Reading an antibody interface on a GntR-type domain, edit by edit

The target, an HTH gntR-type domain-containing protein from Dactylosporangium siamense: MSLHIYLAGMVDPDGPIPVYVQIADIIQQRIEAGELQPNRPIPSELALQQEFGVARGTARRAVELLRDRGLVFTVPQRGTFVVDGPPRHQ
The starting binder, an antibody Fv, VH then VL: VH: QVQLQESGPGLVKPSQTLSLSCTVSGGSITTSGRRWSWIRQYPGKGLEWIGYITYDGYTRYNPSLKSRITISQHTSENQFSLKLNSVTVADTAVYYCARAKLGSYGTSYLDIWGQGTMVTVSS VL: QSVLTQPPSASGSPGQSVTISCTGTSSNIGRGNSVSWYQHHPGKAPKLIISEVSKRPSGVPDRFSGSKSGNTASLTVSGLQAEDEAEYYCSSTTRYTPTVFGGGTKLTVL

Co-folded model of the target and the binder:
């Protein structure tokens, strides 16, 4: 387990930033780093609960924020996927 | 019920910064599922999306204007703002603030608009 | 130049139907339910009349309808009334492209 992956998976429940915002920021960083690829799923709400030790509502709210930011989109009954940004070969 | 109103100077000199505010009433800019947007309309017609801010402060800008735009939120005043640096006569337009709601599969639409404010860039 | 192409004008007599086209590409209009239509009377705020190709917001009369085929969206106004005289803009927002607009169509009621 690399140090940066472990630190990136940690949230601070006692800080001024809401935990669901911290989760959304972590997932955004994984998208930007290429760890989560365009048109591929992000972790499910259940997987996010397990990874970050948070309630279902907190994981759901993080995914809602990622959608608000335009970073992911949800396909009902299939999952939530990384937005395929402007094609590189526009 | 939700209403948006633009405010700011109607005349700006070239090379200066255009600054506008949008006041939201009848609802909160901290509501999720919304993108608080700026759009402008050139003389004659022609609409151009400028950018948006989400309730948590995340911004997305039109690439053609990105280097000159700052959109900010002012949650205590229930406002969001636009700054456009280094303006020229080409920036003369009616500026609208608007609320976008999310549709399916990464789509969105502008369900509530302000009335618009005319900004003229002239010496 | 606007990204989406609309005719600059359209007209019809009271009680008739008029259709306004909006043509884009497979990256915008052609993708999903990306299309919205706005009605703009001079001096007033623009008003959303169609979202997601064909959905009418509450309070929009059912004589307004939207559709698309391929990369062309259409707004149809049936039972044309004097208050429908306005400028109409199409728009598209997708996961690929931020919001883009048509150039607008001036609808005249004869």
């Amino acid at each position: 387990m690399s140090l940066h992956i472990y630190l990136a998976g940690m949230v601070d429940p006692d800080g001024p930033i809401p935990v669901y915002v911290q989760i959304a920021d972590i997932i955004q960083q994984r998208i930007e780093a290429g760890e989560l690829q365009p048109n591929r799923p992000i972790p499910s709400e259940l997987a996010l609960q397990q990874e970050f030790g948070v309630a279902r509502g907190t994981a759901r709210r993080a995914v809602e924020l990622l959608r608000d930011r335009g970073l992911v989109f949800t396909v009902p009954q299939r999952g939530t996927f990384v937005v395929d940004g402007p094609p590189r070969h526009q | 019920q939700v209403q948006l109103q633009e405010s700011g100077p109607g005349l700006v000199k070239p090379s200066q910064t255009l600054s506008l505010s949008c006041t939201v009433s009848g609802g909160s800019i901290t509501t999720s599922g919304r993108r608080w947007s700026w759009i402008r309309q050139y003389p004659g017609k022609g609409l151009e999306w400028i950018g948006y801010i989400t309730y948590d402060g995340y911004t997305r800008y039109n690439p053609s204007l990105k280097s000159r735009i700052t959109i900010s939120q002012h949650t205590s005043e229930n406002q969001f703002s636009l700054k456009l640096n280094s303006v020229t006569v080409a920036d003369t337009a009616v500026y609208y603030c608007a609320r976008a709601k999310l549709g399916s599969y990464g789509t969105s639409y502008l369900d509530i608009w302000g009335q618009g404010t005319m900004v003229t860039v002239s010496s | 130049q606007s990204v989406l192409t609309q005719p600059p004008s359209a007209s019809g007599s009271p009680g008739q139907s008029v259709t306004i086209s909006c043509t884009g590409t497979s990256s915008n209009i052609g993708r999903g339910n990306s299309v919205s239509w706005y009605q703009h009377h001079p001096g007033k705020a623009p008003k959303l009349i169609i979202s997601e190709v064909s959905k009418r917001p509450s309070g929009v009369p059912d004589r307004f309808s939207g559709s698309k085929s391929g990369n062309t969206a259409s707004l149809t106004v049936s039972g044309l009334q004097a208050e429908d005289e306005a400028e109409y803009y199409c728009s598209s927002t997708t996961r690929y492209t931020p919001t883009v607009f048509g150039g607008g169509t001036k609808l005249t009621v004869l």

Numbering runs sequentially along each chain, so it follows no standard antibody scheme. Domains of this family typically bind DNA. The structures here are computed, and so are the outcomes: every verdict below is a model's judgment of an interface, untested by experiment.

The modelled site centers on a short target stretch, R67, D68, R69 and G70, where a helix runs out into a loop. Y20 and L65 lie on one side, the strand residues F73, T74 and V75 on another, and the loop from V83 to P87 completes the surface. VH covers most of the helix end. Its R35 side chain hydrogen-bonds to the backbone of R67 and D68, Y52 does the same to the backbone of R69, and D56 forms a salt bridge with R69. VL reaches the strand and the V83 to P87 loop through R95 and Y96. In each variant below, the parent is the best design so far.

1. The first variant carries VH Y55W, in CDR-H2, and it comes out far behind the parent in the prediction. Y55 hydrogen-bonds to target Y20 and also rests against Y20 and L65. With tryptophan, the model no longer settles on a trustworthy placement, so no new contacts can be read. Tryptophan is bulkier and lacks tyrosine's hydroxyl, which may be why it fits poorly here. The parent stays.

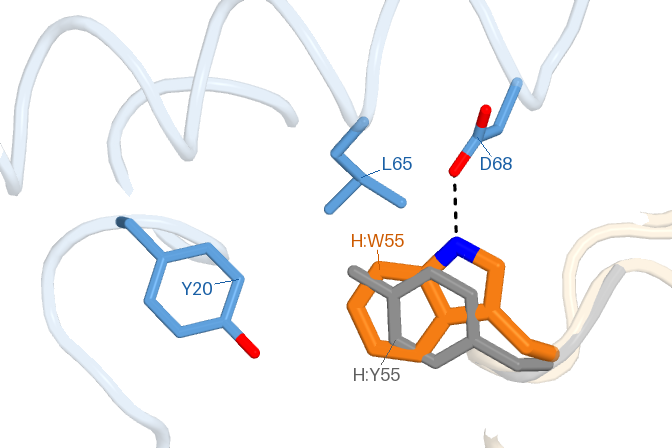
Close-up of VH Y55W, with the old side chain in gray, the new one in orange and target residues Y20, L65 and D68 in blue. Each close-up shows one of several predicted models, with close polar atoms joined by dashes; a bond that most other predictions lack is treated as absent in the text.

2. Next is VH L102N, in CDR-H3. The variant is predicted to bind much more weakly than the parent. L102 lies against target R67 and D68, and with asparagine there the predicted complex loses its reliable placement. Asparagine swaps a greasy side chain for a polar one, a plausible source of the loss. The parent is unchanged.

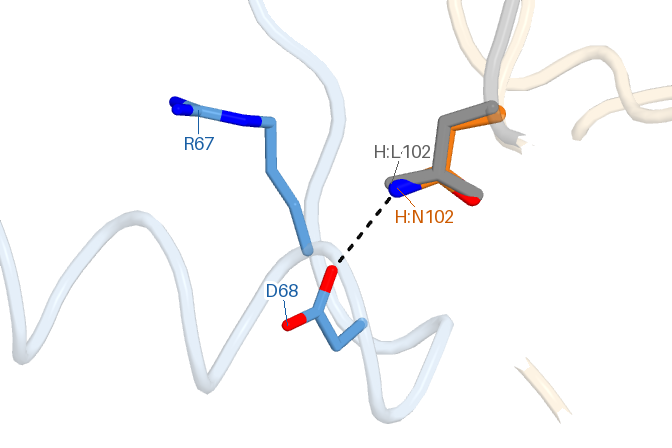
Close-up of VH L102N beside target residues R67 and D68.

3. The same position now takes proline: VH L102P. Again the variant falls far behind in the prediction, and again the model gives no dependable placement to compare with leucine's contacts on R67 and D68. Proline is nonpolar, so polarity cannot be the objection; its restricted backbone may be. The parent holds.

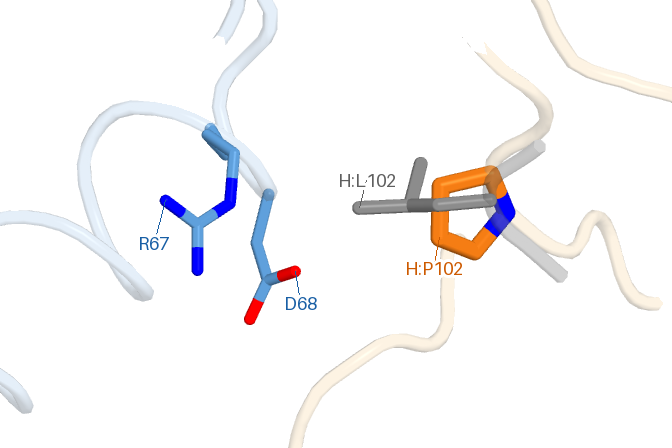
Close-up of VH L102P beside target residues R67 and D68.

4. We move to the light chain, with VL N28D in CDR-L1. This one comes out ahead of the parent in the prediction. Yet residue 28 has no steady contact with the target, either as asparagine or as aspartate. The only recorded shift is elsewhere: VH Y55 no longer rests against target Y20, though it keeps its hydrogen bond. The contacts don't explain the gain. D28 is carried forward, and this design becomes the parent.

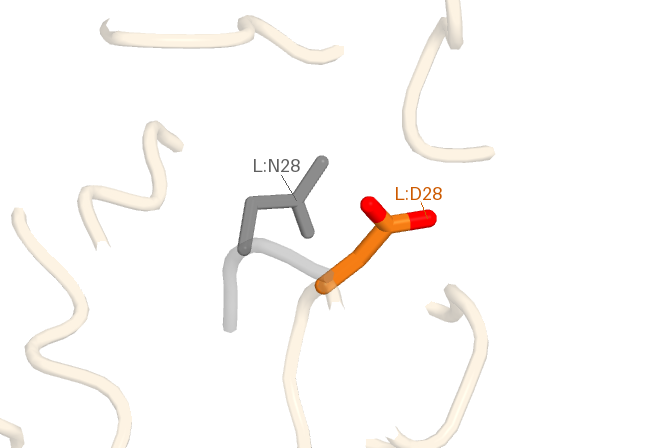
Close-up of VL N28D, where no target residue is near enough to be drawn.

5. Four edits arrive together: VH D56N and G106F, with VL Y96D and T97S. The variant is predicted to bind far more weakly. In the parent, D56 touches L65 and pairs with R69, G106 has only a faint contact with F73, Y96 sits on D84, and T97 sits on P87. None of the replacements has a placement we can trust. Asparagine's lack of charge would cost the salt bridge with R69, but with four edits at once the blame can't be assigned. None is kept.

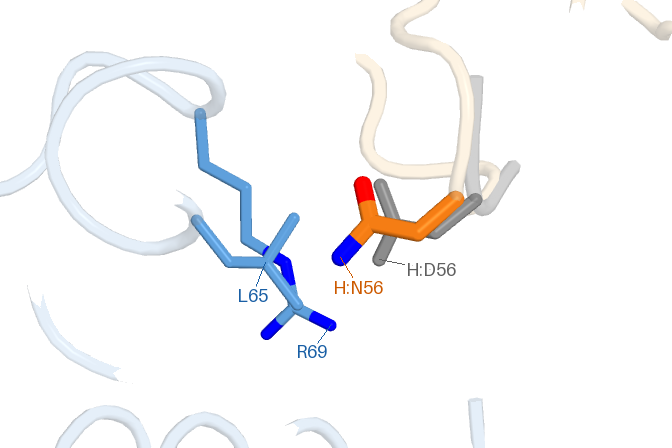
Close-up of VH D56N, laid onto the earlier design's pose, with target residues L65 and R69.

6. VH T54I, in CDR-H2, comes alone and finishes about level with the parent. Threonine touches target D68; isoleucine touches D68 and also R69. Meanwhile, Y55 loses its hydrogen bond to Y20. The larger side chain gains surface while a polar contact disappears next door, and the two may roughly cancel. With no clear advantage, the edit isn't carried forward.

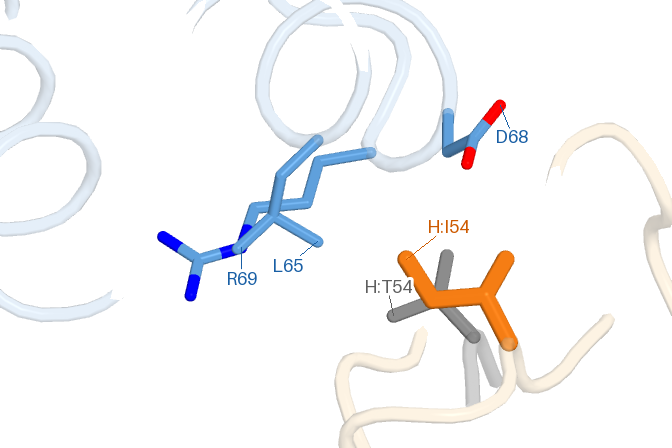
Close-up of VH T54I with target residues L65, D68 and R69.

7. T54I returns, now with VH S104D and VL I29V and T97M. Together they come out ahead in the prediction. I54 again reaches D68 and R69, and D104 now touches P76, where serine had no steady contact. V29, like I29 before it, makes none, and M97 gives up T97's contact with P87. Elsewhere, VH Y105 gains a backbone-to-backbone hydrogen bond with T74. VL R95 leaves F73 and forms a salt bridge with D84, while Y96 loses its contact with D84. That new pairing of opposite charges may help, but no single edit can be credited. All four go into the new parent.

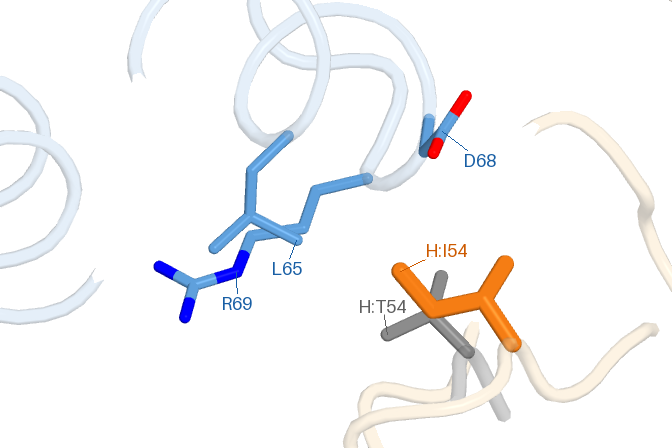
Close-up of VH T54I, one of the four edits, with target residues L65, D68 and R69.

8. Back to position 102, with VH L102W. The variant lands about even with the parent. L102 now touches only D68, whereas tryptophan covers R67 as well and adds a hydrogen bond to D68. On paper that is a richer set of contacts, but the prediction shows no matching benefit, and the contacts don't say why. Leucine stays in the parent.

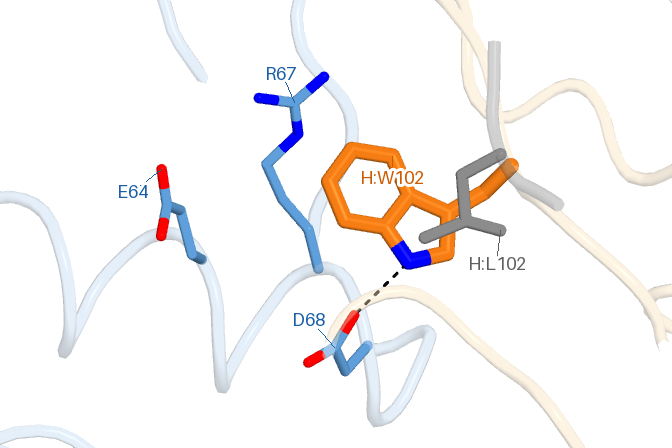
Close-up of VH L102W with target residues E64, R67 and D68.

9. Another group of four: VH R35Q and I54T, VL M97Q and P98D. This variant comes out behind the parent. Q35 keeps a hydrogen bond to the backbone of D68 but loses the one to R67, and T54 gives up I54's contact with R69. On the light chain there are gains: Q97 touches G70 and V83, D98 forms a salt bridge with R88, and Y96 regains D84. Glutamine's shorter, uncharged side chain may be a poorer stand-in for arginine, though the edits can't be separated. The parent stays.

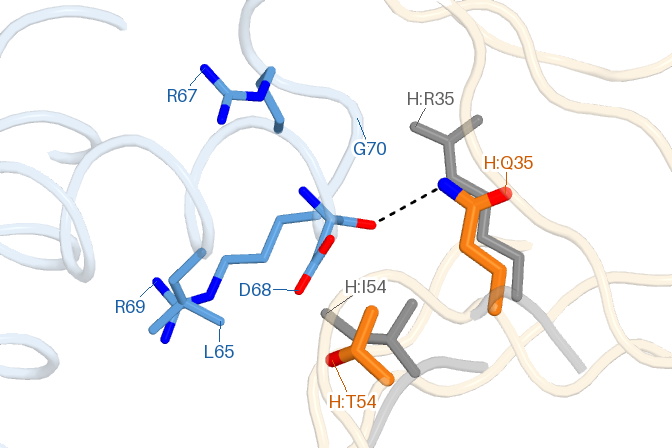
Close-up of VH R35Q and I54T with target residues L65, R67, D68, R69 and G70.

10. Position 102 comes up once more, as VH L102V, and the variant is predicted to bind more tightly than the parent. Leucine's contact with D68 goes, and valine has only a marginal contact with R67. So the smaller side chain does better while touching less. Perhaps a compact nonpolar group simply fits this spot more comfortably, but the contacts alone don't show it. V102 enters the parent.

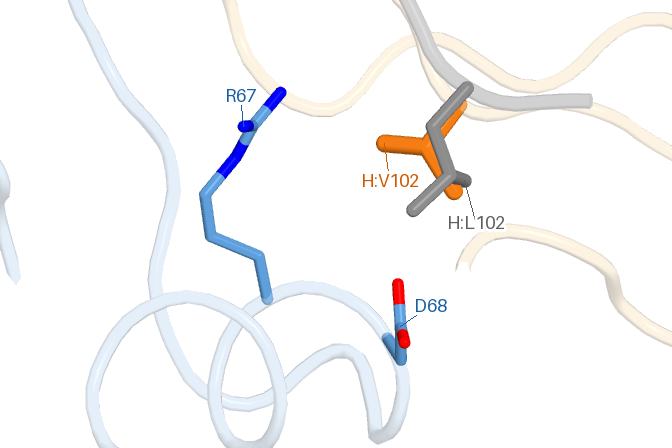
Close-up of VH L102V with target residues R67 and D68.

11. VH R35L tests position 35 by itself. It is predicted to bind more weakly. Arginine's hydrogen bonds to the backbone of R67 and D68 vanish, leaving leucine resting against D68. The surroundings rearrange too: Y52 switches its hydrogen bond from the backbone of R69 to that of D68, I54 loses R69, and D56 loses L65. Y55 picks up Y20, and R60 touches G70, but these don't make up the difference. A nonpolar side chain can't replace arginine's hydrogen bonds, which is the likely cost. The parent keeps R35.

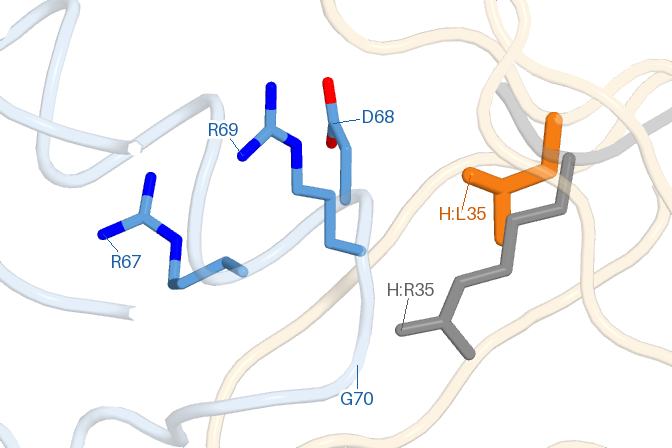
Close-up of VH R35L with target residues R67, D68, R69 and G70.

12. In VH Y58R, arginine replaces a CDR-H2 tyrosine that lies against target R69. The variant comes out far behind, with no dependable placement. Setting a positive charge close to another positive charge is a likely problem. Y58 remains in the parent.

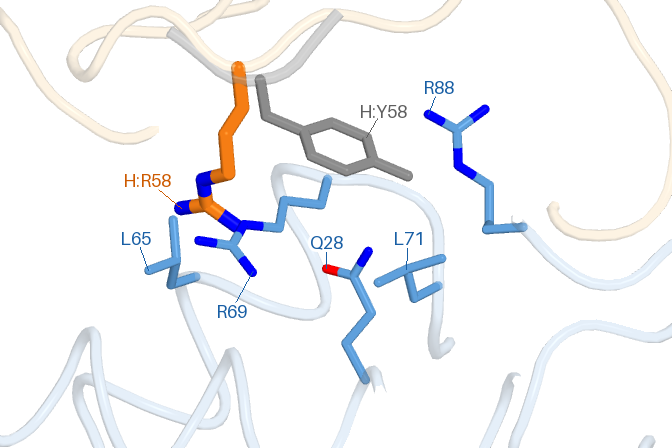
Close-up of VH Y58R, laid onto the earlier design's pose, with target residues Q28, L65, R69, L71 and R88.

13. VH D56S is a single edit at the residue that touches L65 and forms the salt bridge with R69. Its predicted binding is much weaker than the parent's, and the new side chain can't be placed with confidence. Serine is smaller and carries no charge, so it can't hold that salt bridge, a reasonable explanation for the drop. D56 stays.

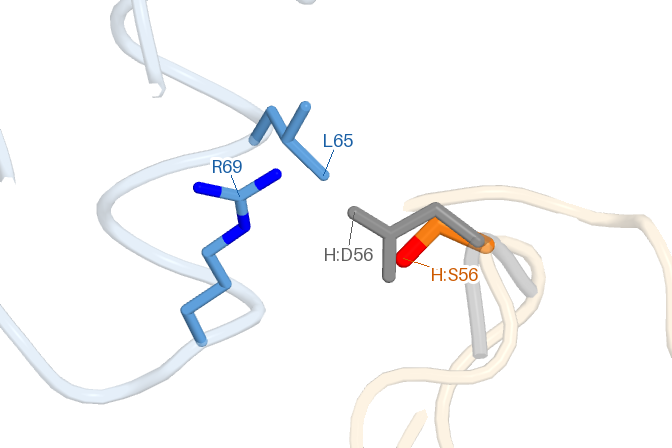
Close-up of VH D56S with target residues L65 and R69.

14. The light chain returns with VL P98R, in CDR-L3, and the variant comes out ahead in the prediction. P98 has no steady contact with the target, and R98 itself only grazes P86. More changes beside it: Y96 now touches D84, and M97 meets F73 and V83. The benefit may come through these neighbors rather than through R98 directly. The edit is carried forward into a new parent.

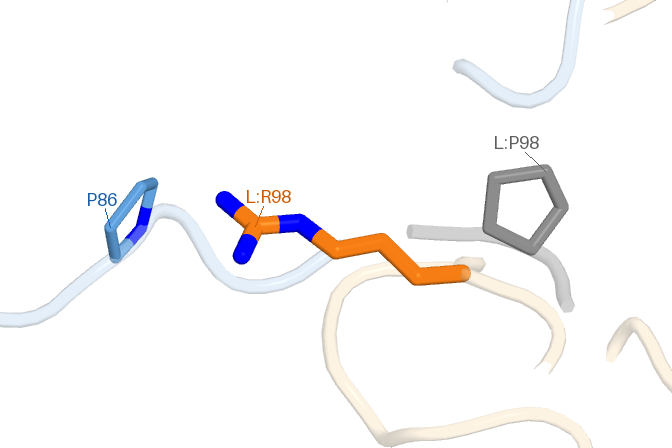
Close-up of VL P98R with target residue P86.

15. Four heavy-chain edits come next: R35K, Y52V, Y58R and G106R. The variant falls far behind the parent, and no new contacts can be read reliably. At stake are R35's hydrogen bonds to the backbone of R67 and D68, Y52's to the backbone of R69, and Y58's contact with R69; G106 only skims F73. Valine can't supply a side-chain hydrogen bond as Y52 does, but the set doesn't reveal how much each edit costs. The parent is unchanged.

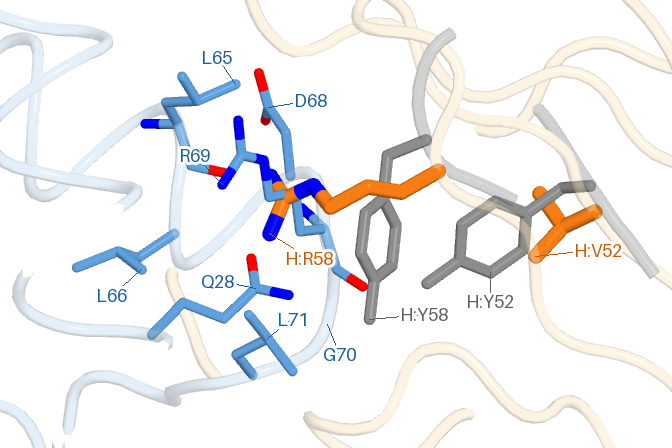
Close-up of VH Y58R and Y52V, laid onto the earlier design's pose, with target residues Q28, L65, L66, D68, R69, G70 and L71.

16. Finally, VH Y105R, in CDR-H3, is predicted to bind far more weakly. The backbone-to-backbone hydrogen bond with T74 survives, but the side chain's contacts with V75 and P76 are gone. Y55 also loses its hydrogen bond to Y20, and D104 its contact with P76. A charged arginine is probably a poor substitute for an aromatic ring against this nonpolar patch. Y105 stays.

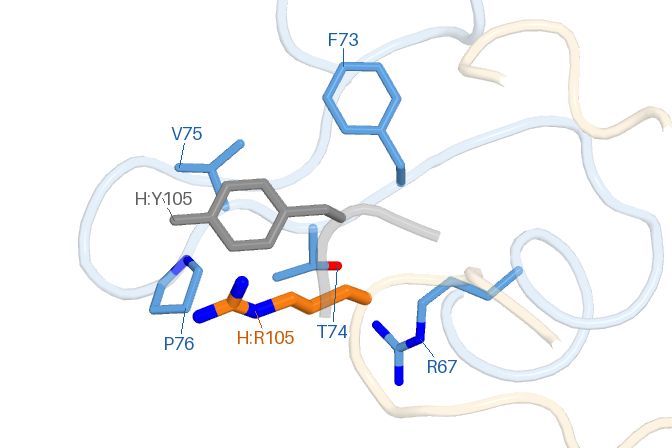
Close-up of VH Y105R with target residues R67, F73, T74, V75 and P76.

The best design is therefore the parent that emerged from the P98R variant. It carries VH T54I, L102V and S104D, with VL N28D, I29V, T97M and P98R, and comes out far ahead of the starting design in the prediction.

The final binder, VH then VL: VH: QVQLQESGPGLVKPSQTLSLSCTVSGGSITTSGRRWSWIRQYPGKGLEWIGYIIYDGYTRYNPSLKSRITISQHTSENQFSLKLNSVTVADTAVYYCARAKVGDYGTSYLDIWGQGTMVTVSS VL: QSVLTQPPSASGSPGQSVTISCTGTSSDVGRGNSVSWYQHHPGKAPKLIISEVSKRPSGVPDRFSGSKSGNTASLTVSGLQAEDEAEYYCSSTTRYMRTVFGGGTKLTVL

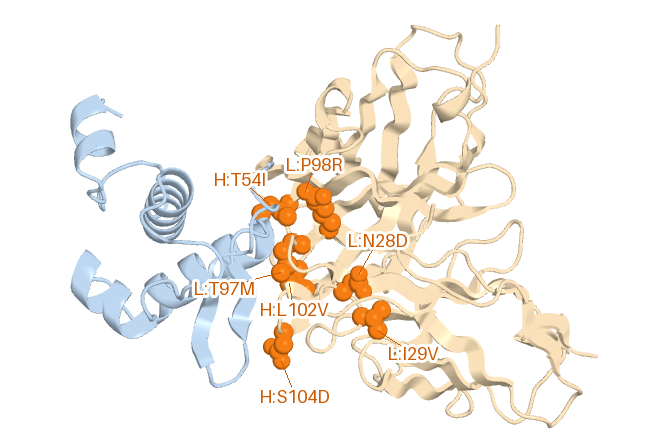
The whole final complex, with the target in pale blue, the binder in pale orange and the side chains that differ from the start as orange spheres.

So what does this target want from a binder? The predictions favor a heavy chain that grips the helix end around R67, D68 and R69. Position 35 should stay arginine, whose side chain hydrogen-bonds to the backbone there: leucine alone is disfavored, and glutamine and lysine appear only in groups that lose ground. Position 56 wants a negative charge to pair with R69. Position 58 favors tyrosine over arginine, and position 55 tyrosine over tryptophan. Y52 looks worth keeping for its hydrogen bond, though it was changed only in company.

At 102, the predictions favor a small nonpolar side chain, valine; leucine and tryptophan are about equal, while asparagine and proline are best avoided. At 105, keep the aromatic ring against V75 and P76. Isoleucine at 54 is acceptable, but on its own it brings no clear gain.

On the light chain, R95 can pair with D84 while Y96 and M97 cover the nearby loop and strand. Arginine at 98 is favored, perhaps through its neighbors. Aspartate at 28 also helps, for reasons the contacts leave open. Throughout, the predictions warn against giving up the charge that meets R69, or adding a positive one beside it.